# Nanobody Side Chains at the PatD Interface

The target is the heterocyst frequency control protein PatD from Oscillatoriales, and the sequence shown may be one domain of it. The site considered here lies almost entirely on helices and mixes hydrophobic, polar and charged residues.

Target sequence: MLTKEFHKAIAQFRQSLEKLQKTMVSDQSDVNQMTEAFGEVQTVFESRIMQLCDSDSQLQLQSYITETHKQMRLLGLDLRFLKASRHSATTRERLASMRDRISILIGYSTVVLDKTID

Starting nanobody (VHH, 121 residues): EVQLVESGGGLVQPGGSLTLSCAASGFISEYVGIAWYRQAPGKKRELVAGITIEGTTLYMDSVKGRFTISRDNAKNSVYLQMNSLRAEDTAVYYCARGPFVRGRFRPLLHWGQGTLVTVSS

Structure prediction before any mutation:
């Protein structure tokens, strides 16, 4: 039962990450759109993923939750620094860092979604 | 519960060859690849080789030229051809899925039983 609920929650979370990733495809990136998409990612993580974390039955999911929470905190910091950046080189570095973290988050979610648990 | 399944380990003489296989229950996507790790007695687990769906590979220095990683996308399987085996290659070998970011493989920290490779004279 909780496994199916976790699967649905993680799929929704990955979908929100892919939406955020699309806001960062080019030099046409809009910080307001990124901020809105990140807000959705953060809401899904907190309301769906962390709510199901109270189950202590699955060590594999505990590693996923811990590492994903770490990356979510760092991604939030990257967005804050991106909003504050004034130089094109610094902006490019922050965007690259954010893209890397989003790729990690999508990858972690994909690994867990590919494990079938009944 | 289905996990990644490692096979192909065994006992081999120095200079010999083995082929390890890793059958994945999912497909390799642009976001995740497969890598082989090994752990020798008393040592920490180390990355040996990795491959993405696009065919981008990496190897640790001590195995370059001796080991070849390859994939069969139709079978969702990854192979590690190990040639010119040495005593220091003795270890339990594990496969793992994870994203590659800037050439660095990022596995989640849960491993199966692996497959034992013993190289002894």
């Amino acid at each position: 039962m909780l496994t199916k609920e976790f699967h649905k929650a993680i799929a929704q979370f990955r979908q929100s990450l892919e939406k955020l990733q699309k806001t960062m495809v080019s030099d046409q990136s809009d910080v307001n759109q990124m901020t809105e998409a990140f807000g959705e990612v953060q809401t899904v993580f907190e309301s769906r993923i962390m709510q199901l974390c109270d189950s202590d039955s699955q060590l594999q999911l505990q590693s996923y939750i811990t590492e994903t929470h770490k990356q979510m905190r760092l991604l939030g910091l990257d967005l804050r620094f991106l909003k504050a950046s004034r130089h094109s080189a610094t902006t490019r570095e922050r965007l690259a860092s954010m893209r890397d973290r989003i790729s990690i988050l999508i990858g972690y979610s994909t690994v867990v979604l590919d494990k079938t648990i009944d | 519960e289905v996990q990644l399944v490692e096979s192909g380990g065994g006992l081999v003489q120095p200079g010999g060859s083995l082929t390890l296989s890793c059958a994945a229950s999912g497909f390799i996507s642009e976001y995740v690849g497969i890598a082989w790790y090994r752990q020798a007695p008393g040592k920490k687990r180390e990355l040996v080789a990795g491959i993405t769906i696009e065919g981008t590979t990496l190897y640790m220095d001590s195995v370059k030229g001796r080991f070849t990683i390859s994939r069969d996308n139709a079978k969702n399987s990854v192979y590690l051809q190990m040639n010119s085996l040495r005593a220091e290659d003795t270890a339990v070998y594990y496969c793992a899925r994870g994203p590659f970011v800037r050439g660095r493989f990022r596995p989640l920290l849960h491993w199966g039983q692996g497959t034992l490779v013993t190289v002894s004279s």

All structures and binding effects here are model predictions, and experiments might show something different. Numbering runs sequentially along each chain and follows no antibody scheme. Each mutant is made from, and compared with, the best design so far, called the reference.

## CDR3 and the end of CDR1

Q: What does R97F, at the start of CDR3, do to the starting design?

A: Predicted affinity decreases. A flexible, positively charged side chain becomes an aromatic ring, but neither version can be placed reliably on PatD, so no contact explains the result.

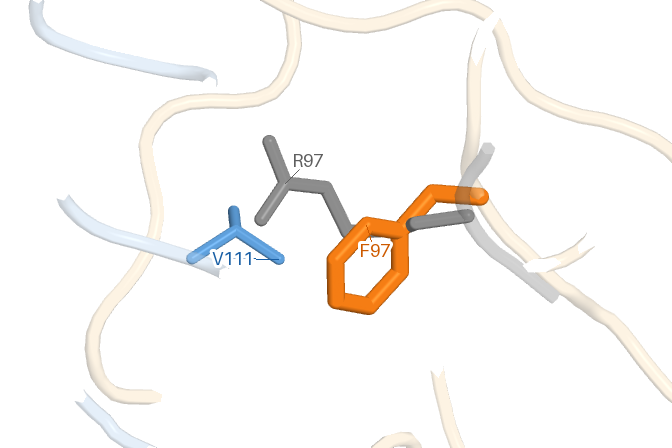
R97F near target Val111, with the old binder laid onto the new pose, the old side chain gray, the new one orange and the target blue. Throughout, dashed lines are the polar contacts of just the one model drawn; some don't hold up in repeat predictions, and the text doesn't count them.

Q: How does H110S, toward the other end of CDR3, fare?

A: It underperforms in silico. Serine replaces the histidine ring with a small hydroxyl side chain. The binding arrangement is uncertain before and after, leaving the cause open.

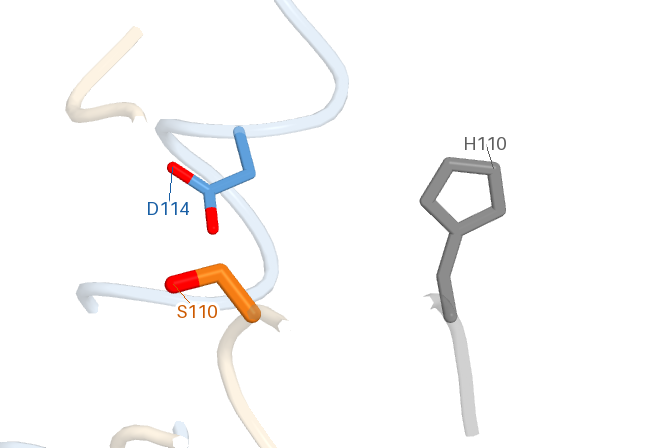
H110S near target Asp114, with the old binder laid onto the new pose.

Q: What follows from G33M in CDR1?

A: Computed binding goes down. Methionine adds bulk and removes some of glycine's backbone freedom. Either might matter, but there is no dependable complex in which to check.

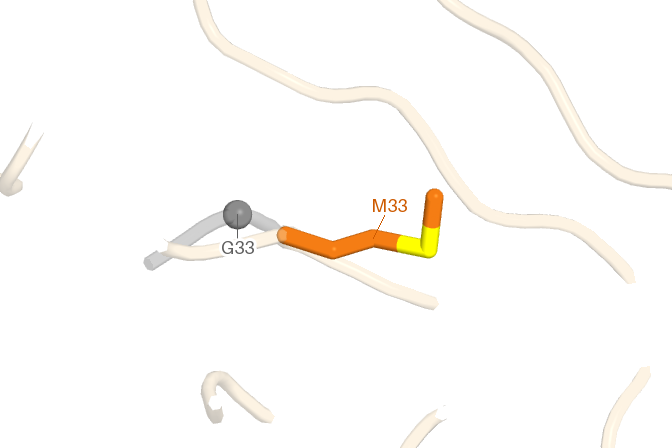
G33M in overlay, with no target residue close enough to be drawn.

Q: Does V101Y, in the middle of CDR3, help or hurt?

A: This mutant is expected to be a weaker binder. Tyrosine offers more surface than valine and can hydrogen bond, yet the nanobody's position remains unresolved.

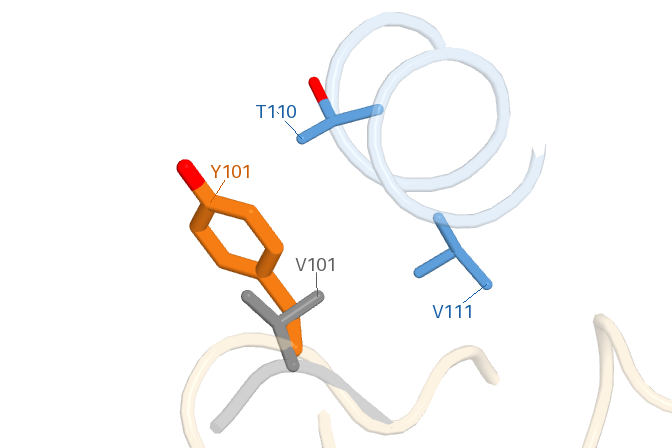
V101Y in overlay, near target Thr110 and Val111.

Q: What is the effect of P99H in CDR3?

A: It is predicted to diminish binding. Proline restricts its backbone in a way histidine does not, so loop shape may be involved. Neither design supplies trustworthy contacts to support that inference.

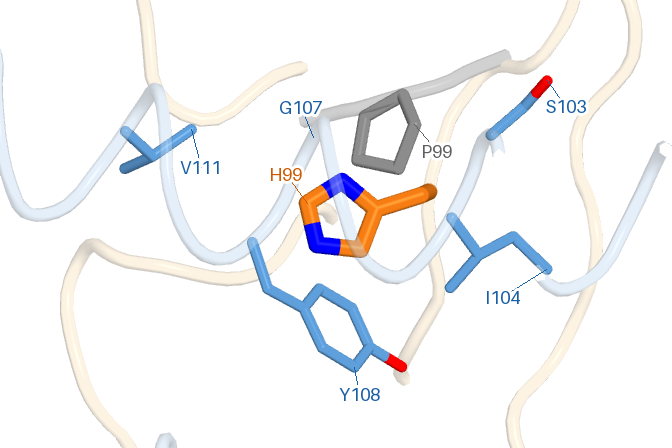
P99H with target Ser103, Ile104, Gly107, Tyr108 and Val111.

Q: How does L108K, also in CDR3, compare with the reference?

A: It underperforms in silico. Exchanging a hydrophobic side chain for a charged one leaves the placement uncertain and the loss unexplained. The starting design remains the reference.

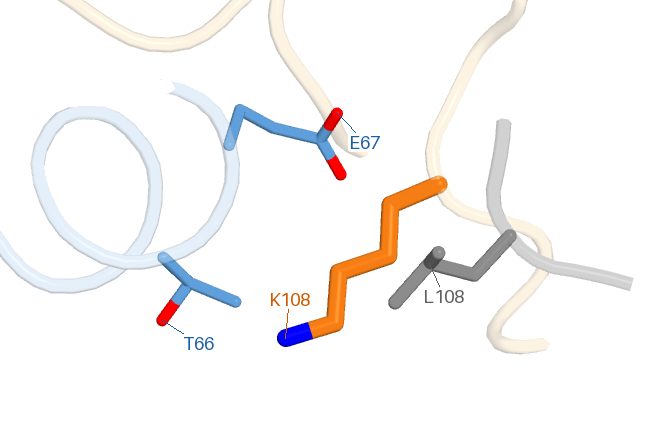
L108K in overlay, near target Thr66 and Glu67.

Q: What happens with H110F in CDR3?

A: Predicted affinity increases, and the nanobody now takes a well-defined position on PatD. Binder Phe110 rests against target Gln60 and Val111. Since serine does worse than histidine here and phenylalanine does better, the position appears to reward a large nonpolar surface. H110F is carried forward in the new reference.

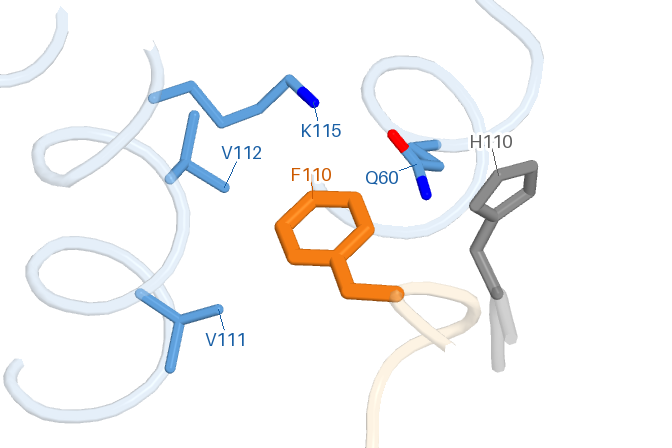
H110F with target Gln60, Val111, Val112 and Lys115.

## CDR1 and the early part of CDR3

Q: What does Y31T in CDR1 do?

A: Computed binding goes down. In the reference, binder Tyr31 hydrogen bonds to target Gln21 and lies against Ser103 and Ile106. With threonine, the complex is no longer reliably defined. The shorter side chain probably cannot reach the same partners, even though it also carries a hydroxyl.

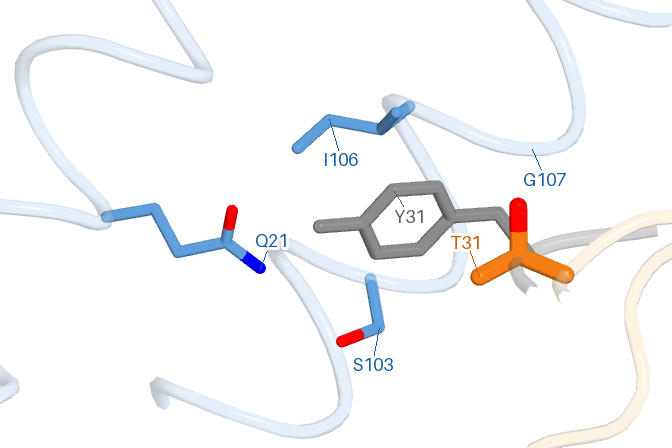
Y31T with target Gln21, Ser103, Ile106 and Gly107.

Q: How does the CDR3 replacement P99W turn out?

A: Predicted affinity decreases sharply. Binder Pro99 sits against target Ile104, Gly107 and Tyr108, whereas the tryptophan mutant has no dependable placement. A glycine in a helix leaves a shallow hollow that plausibly suits proline's compact ring and cannot hold an indole. The earlier loss with histidine is consistent with a need for a small, rigid residue.

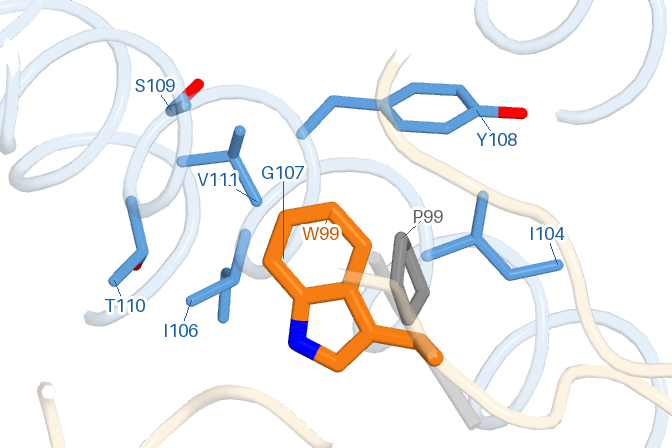
P99W laid onto the earlier pose, with target residues including Ile104, Gly107 and Tyr108.

Q: Back in CDR1, what is the result of Y31R?

A: Computed binding is about the same. Binder Arg31 gives up tyrosine's contacts and forms a salt bridge with target Glu18, while coming near the like charge of target Arg14. Elsewhere, binder Phe27 gains contact with target Ile117, and binder Arg97 with target Val111. Gains and losses seem to cancel, with arginine long enough to find a partner where threonine may not be. The reference keeps Tyr31.

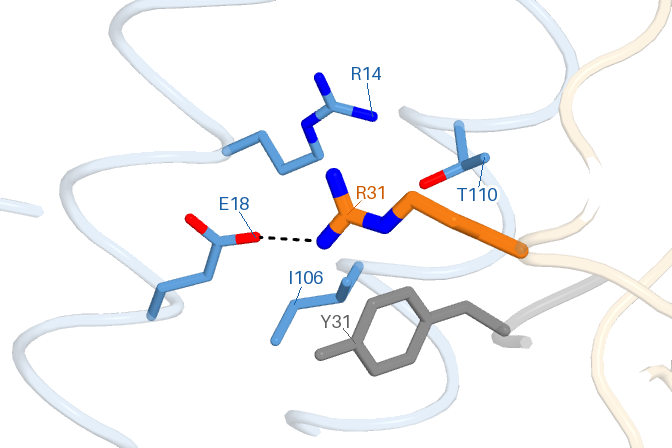
Y31R in overlay, with target Arg14, Glu18, Ile106 and Thr110.

## The middle of CDR3

Q: What comes of R102L?

A: The mutant is expected to be a weaker binder. Binder Arg102 lies against target Asp100 and forms a salt bridge with it. Leucine cannot pair with a carboxylate, and the complex becomes uncertain, suggesting that the charge pair helps to locate the loop.

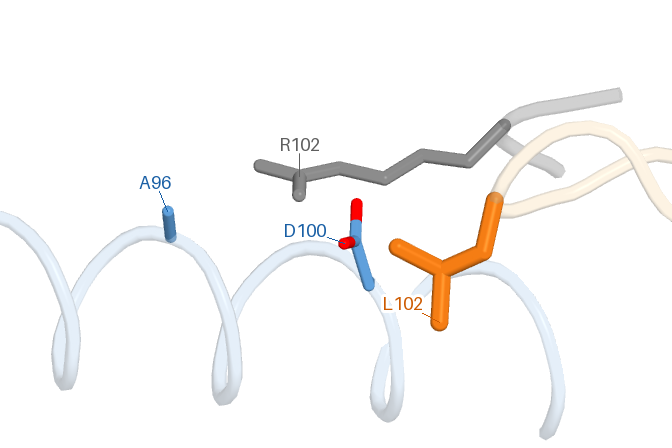
R102L with target Ala96 and Asp100.

Q: And what of R106Y, a little further along the loop?

A: It is predicted to boost binding greatly. Binder Arg106 and its replacement Tyr106 both contact target Ile104 and Tyr108, and binder Arg97 gains contact with target Val111. The unchanged partners at position 106 do not by themselves explain so large an effect. Plausibly an aromatic ring suits this hydrophobic patch better than a flexible, charged chain with no salt bridge to the target. R106Y joins H110F in the reference.

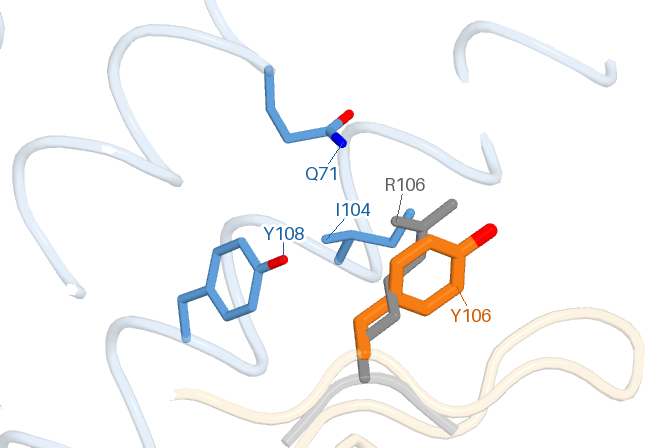
R106Y with target Gln71, Ile104 and Tyr108.

Q: How does V101R compare with this reference?

A: It underperforms in silico. Binder Val101 touches target Asp100, Ser103 and Ile104. Arginine keeps the latter two but loses Asp100, forming no salt bridge despite its opposite charge. Together with the earlier tyrosine mutant, this suggests that a compact side chain fits best.

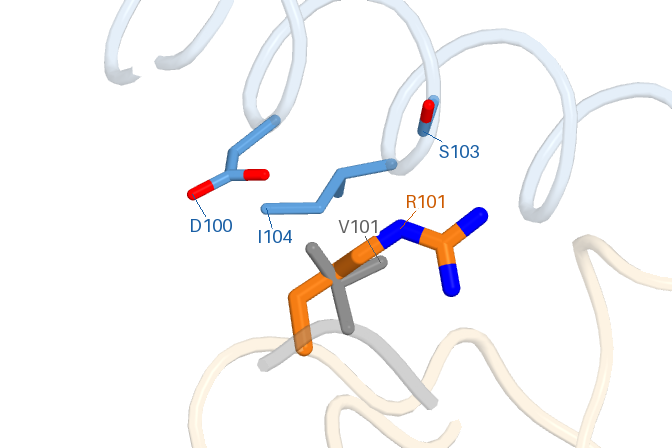
V101R with target Asp100, Ser103 and Ile104.

## The two flanks of CDR3

Q: What does G98I do near the start of the loop?

A: Computed binding goes down steeply. Binder Gly98 only grazes target Val111, and with isoleucine the nanobody cannot be placed with confidence. There may be no room for a branched side chain, or the loop may need a backbone shape that favors glycine. A residue can matter while making little contact.

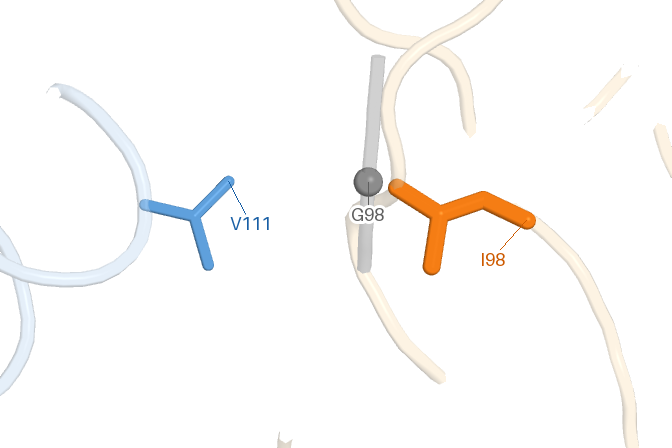
G98I beside target Val111.

Q: On the opposite flank, what is the effect of L108P?

A: The mutant outperforms the reference in silico. Binder Leu108 contacts target Glu67, Tyr108 and Val111, while Pro108 has no persistent partner on PatD. Its neighbors gain instead: binder Pro107 makes a backbone hydrogen bond to target Tyr108, and binder Leu109 settles against target Ser63 and Tyr64. Binder Tyr106 loses its contact with target Tyr108.

Proline probably helps by holding the loop in a shape that presents these neighbors well, a constraint that the lysine tried earlier would not provide. The reference becomes R106Y/L108P/H110F.

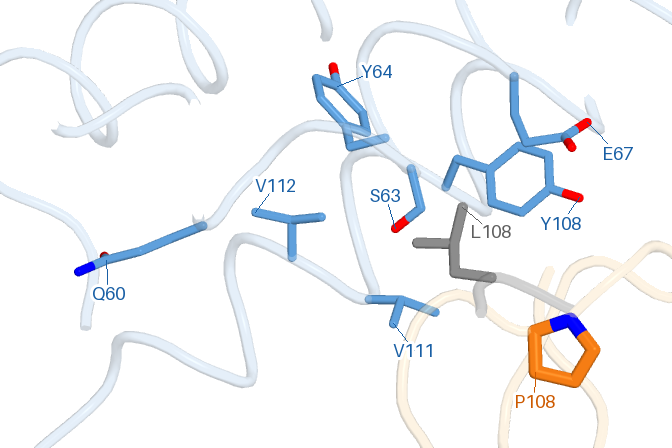
L108P with target residues including Ser63, Tyr64, Glu67, Tyr108 and Val111.

Q: How does P107I, one position earlier, fare?

A: Predicted affinity decreases. Binder Ile107 retains the backbone hydrogen bond to target Tyr108, so the contacts do not account for the loss. Reduced loop rigidity is one possible cause.

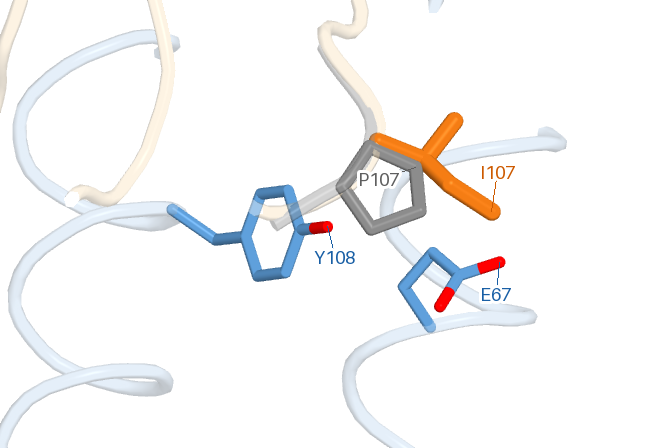
P107I with target Glu67 and Tyr108.

Q: What happens with L109Y?

A: This mutant is expected to be a far weaker binder. Binder Leu109 nestles among target Ser63, Tyr64 and Tyr108, and tyrosine leaves the binding arrangement unresolved. Its longer, flat ring and polar tip probably fit poorly in a space that suits leucine.

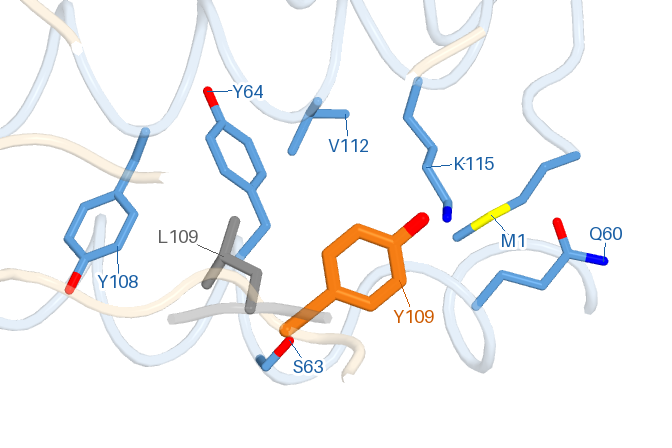
L109Y laid onto the earlier pose, with target residues including Ser63, Tyr64 and Tyr108.

Q: What does R97W do at the base of the loop?

A: It is predicted to diminish binding. Binder Arg97 leans on target Val111 and forms a salt bridge with Asp114. Tryptophan contacts target Val111, Asp114 and Lys115, and binder Pro107 gains contact with target Glu67, but the salt bridge is gone. The added packing apparently fails to make up for the charge pair. Phenylalanine also does worse here, though in a design whose contacts are unknown.

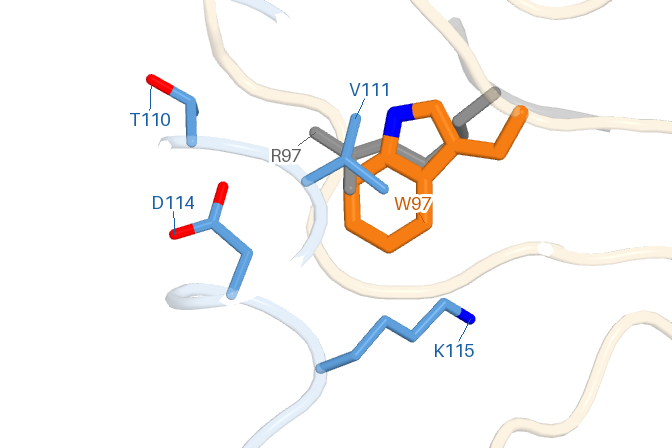
R97W with target Thr110, Val111, Asp114 and Lys115.

## The whole interface

The best design is R106Y/L108P/H110F. It far outperforms the start in silico, and its interface is predicted with confidence.

Final sequence: EVQLVESGGGLVQPGGSLTLSCAASGFISEYVGIAWYRQAPGKKRELVAGITIEGTTLYMDSVKGRFTISRDNAKNSVYLQMNSLRAEDTAVYYCARGPFVRGRFYPPLFWGQGTLVTVSS

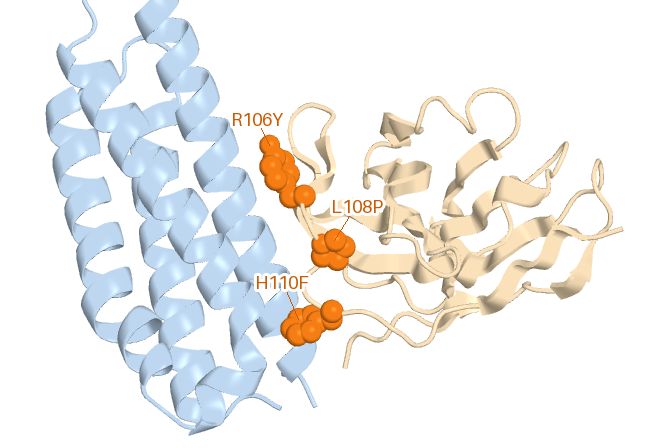
The final complex, with PatD pale blue, the nanobody pale orange and the side chains of R106Y/L108P/H110F as orange spheres.

The predictions favor a CDR3 that lays nonpolar side chains along the target's helical face from Ile104 to Val112. Aromatic rings suit binder positions 106 and 110, with Tyr106 on target Ile104 and Phe110 on target Val111, Val112 and Lys115. Aliphatic residues suit the other packing positions: binder Pro99 over target Gly107, Val101 beside target Ile104, and Leu109 against target Tyr64 and Tyr108. Binder Gly98, Pro107 and Pro108 appear to serve the loop's shape.

At the two ends of this patch, the predictions favor arginines, with binder Arg97 paired to target Asp114 and Arg102 to target Asp100. In CDR1, Val32 covers target Gly107, Thr110 and Val111, while position 31 accepts tyrosine or arginine, both long enough to reach a polar partner. The predictions disfavor added bulk at binder positions 98, 99, 101 and 109, short side chains at 31 and 110, loss of the proline at 107, and trading either salt bridge for hydrophobic surface.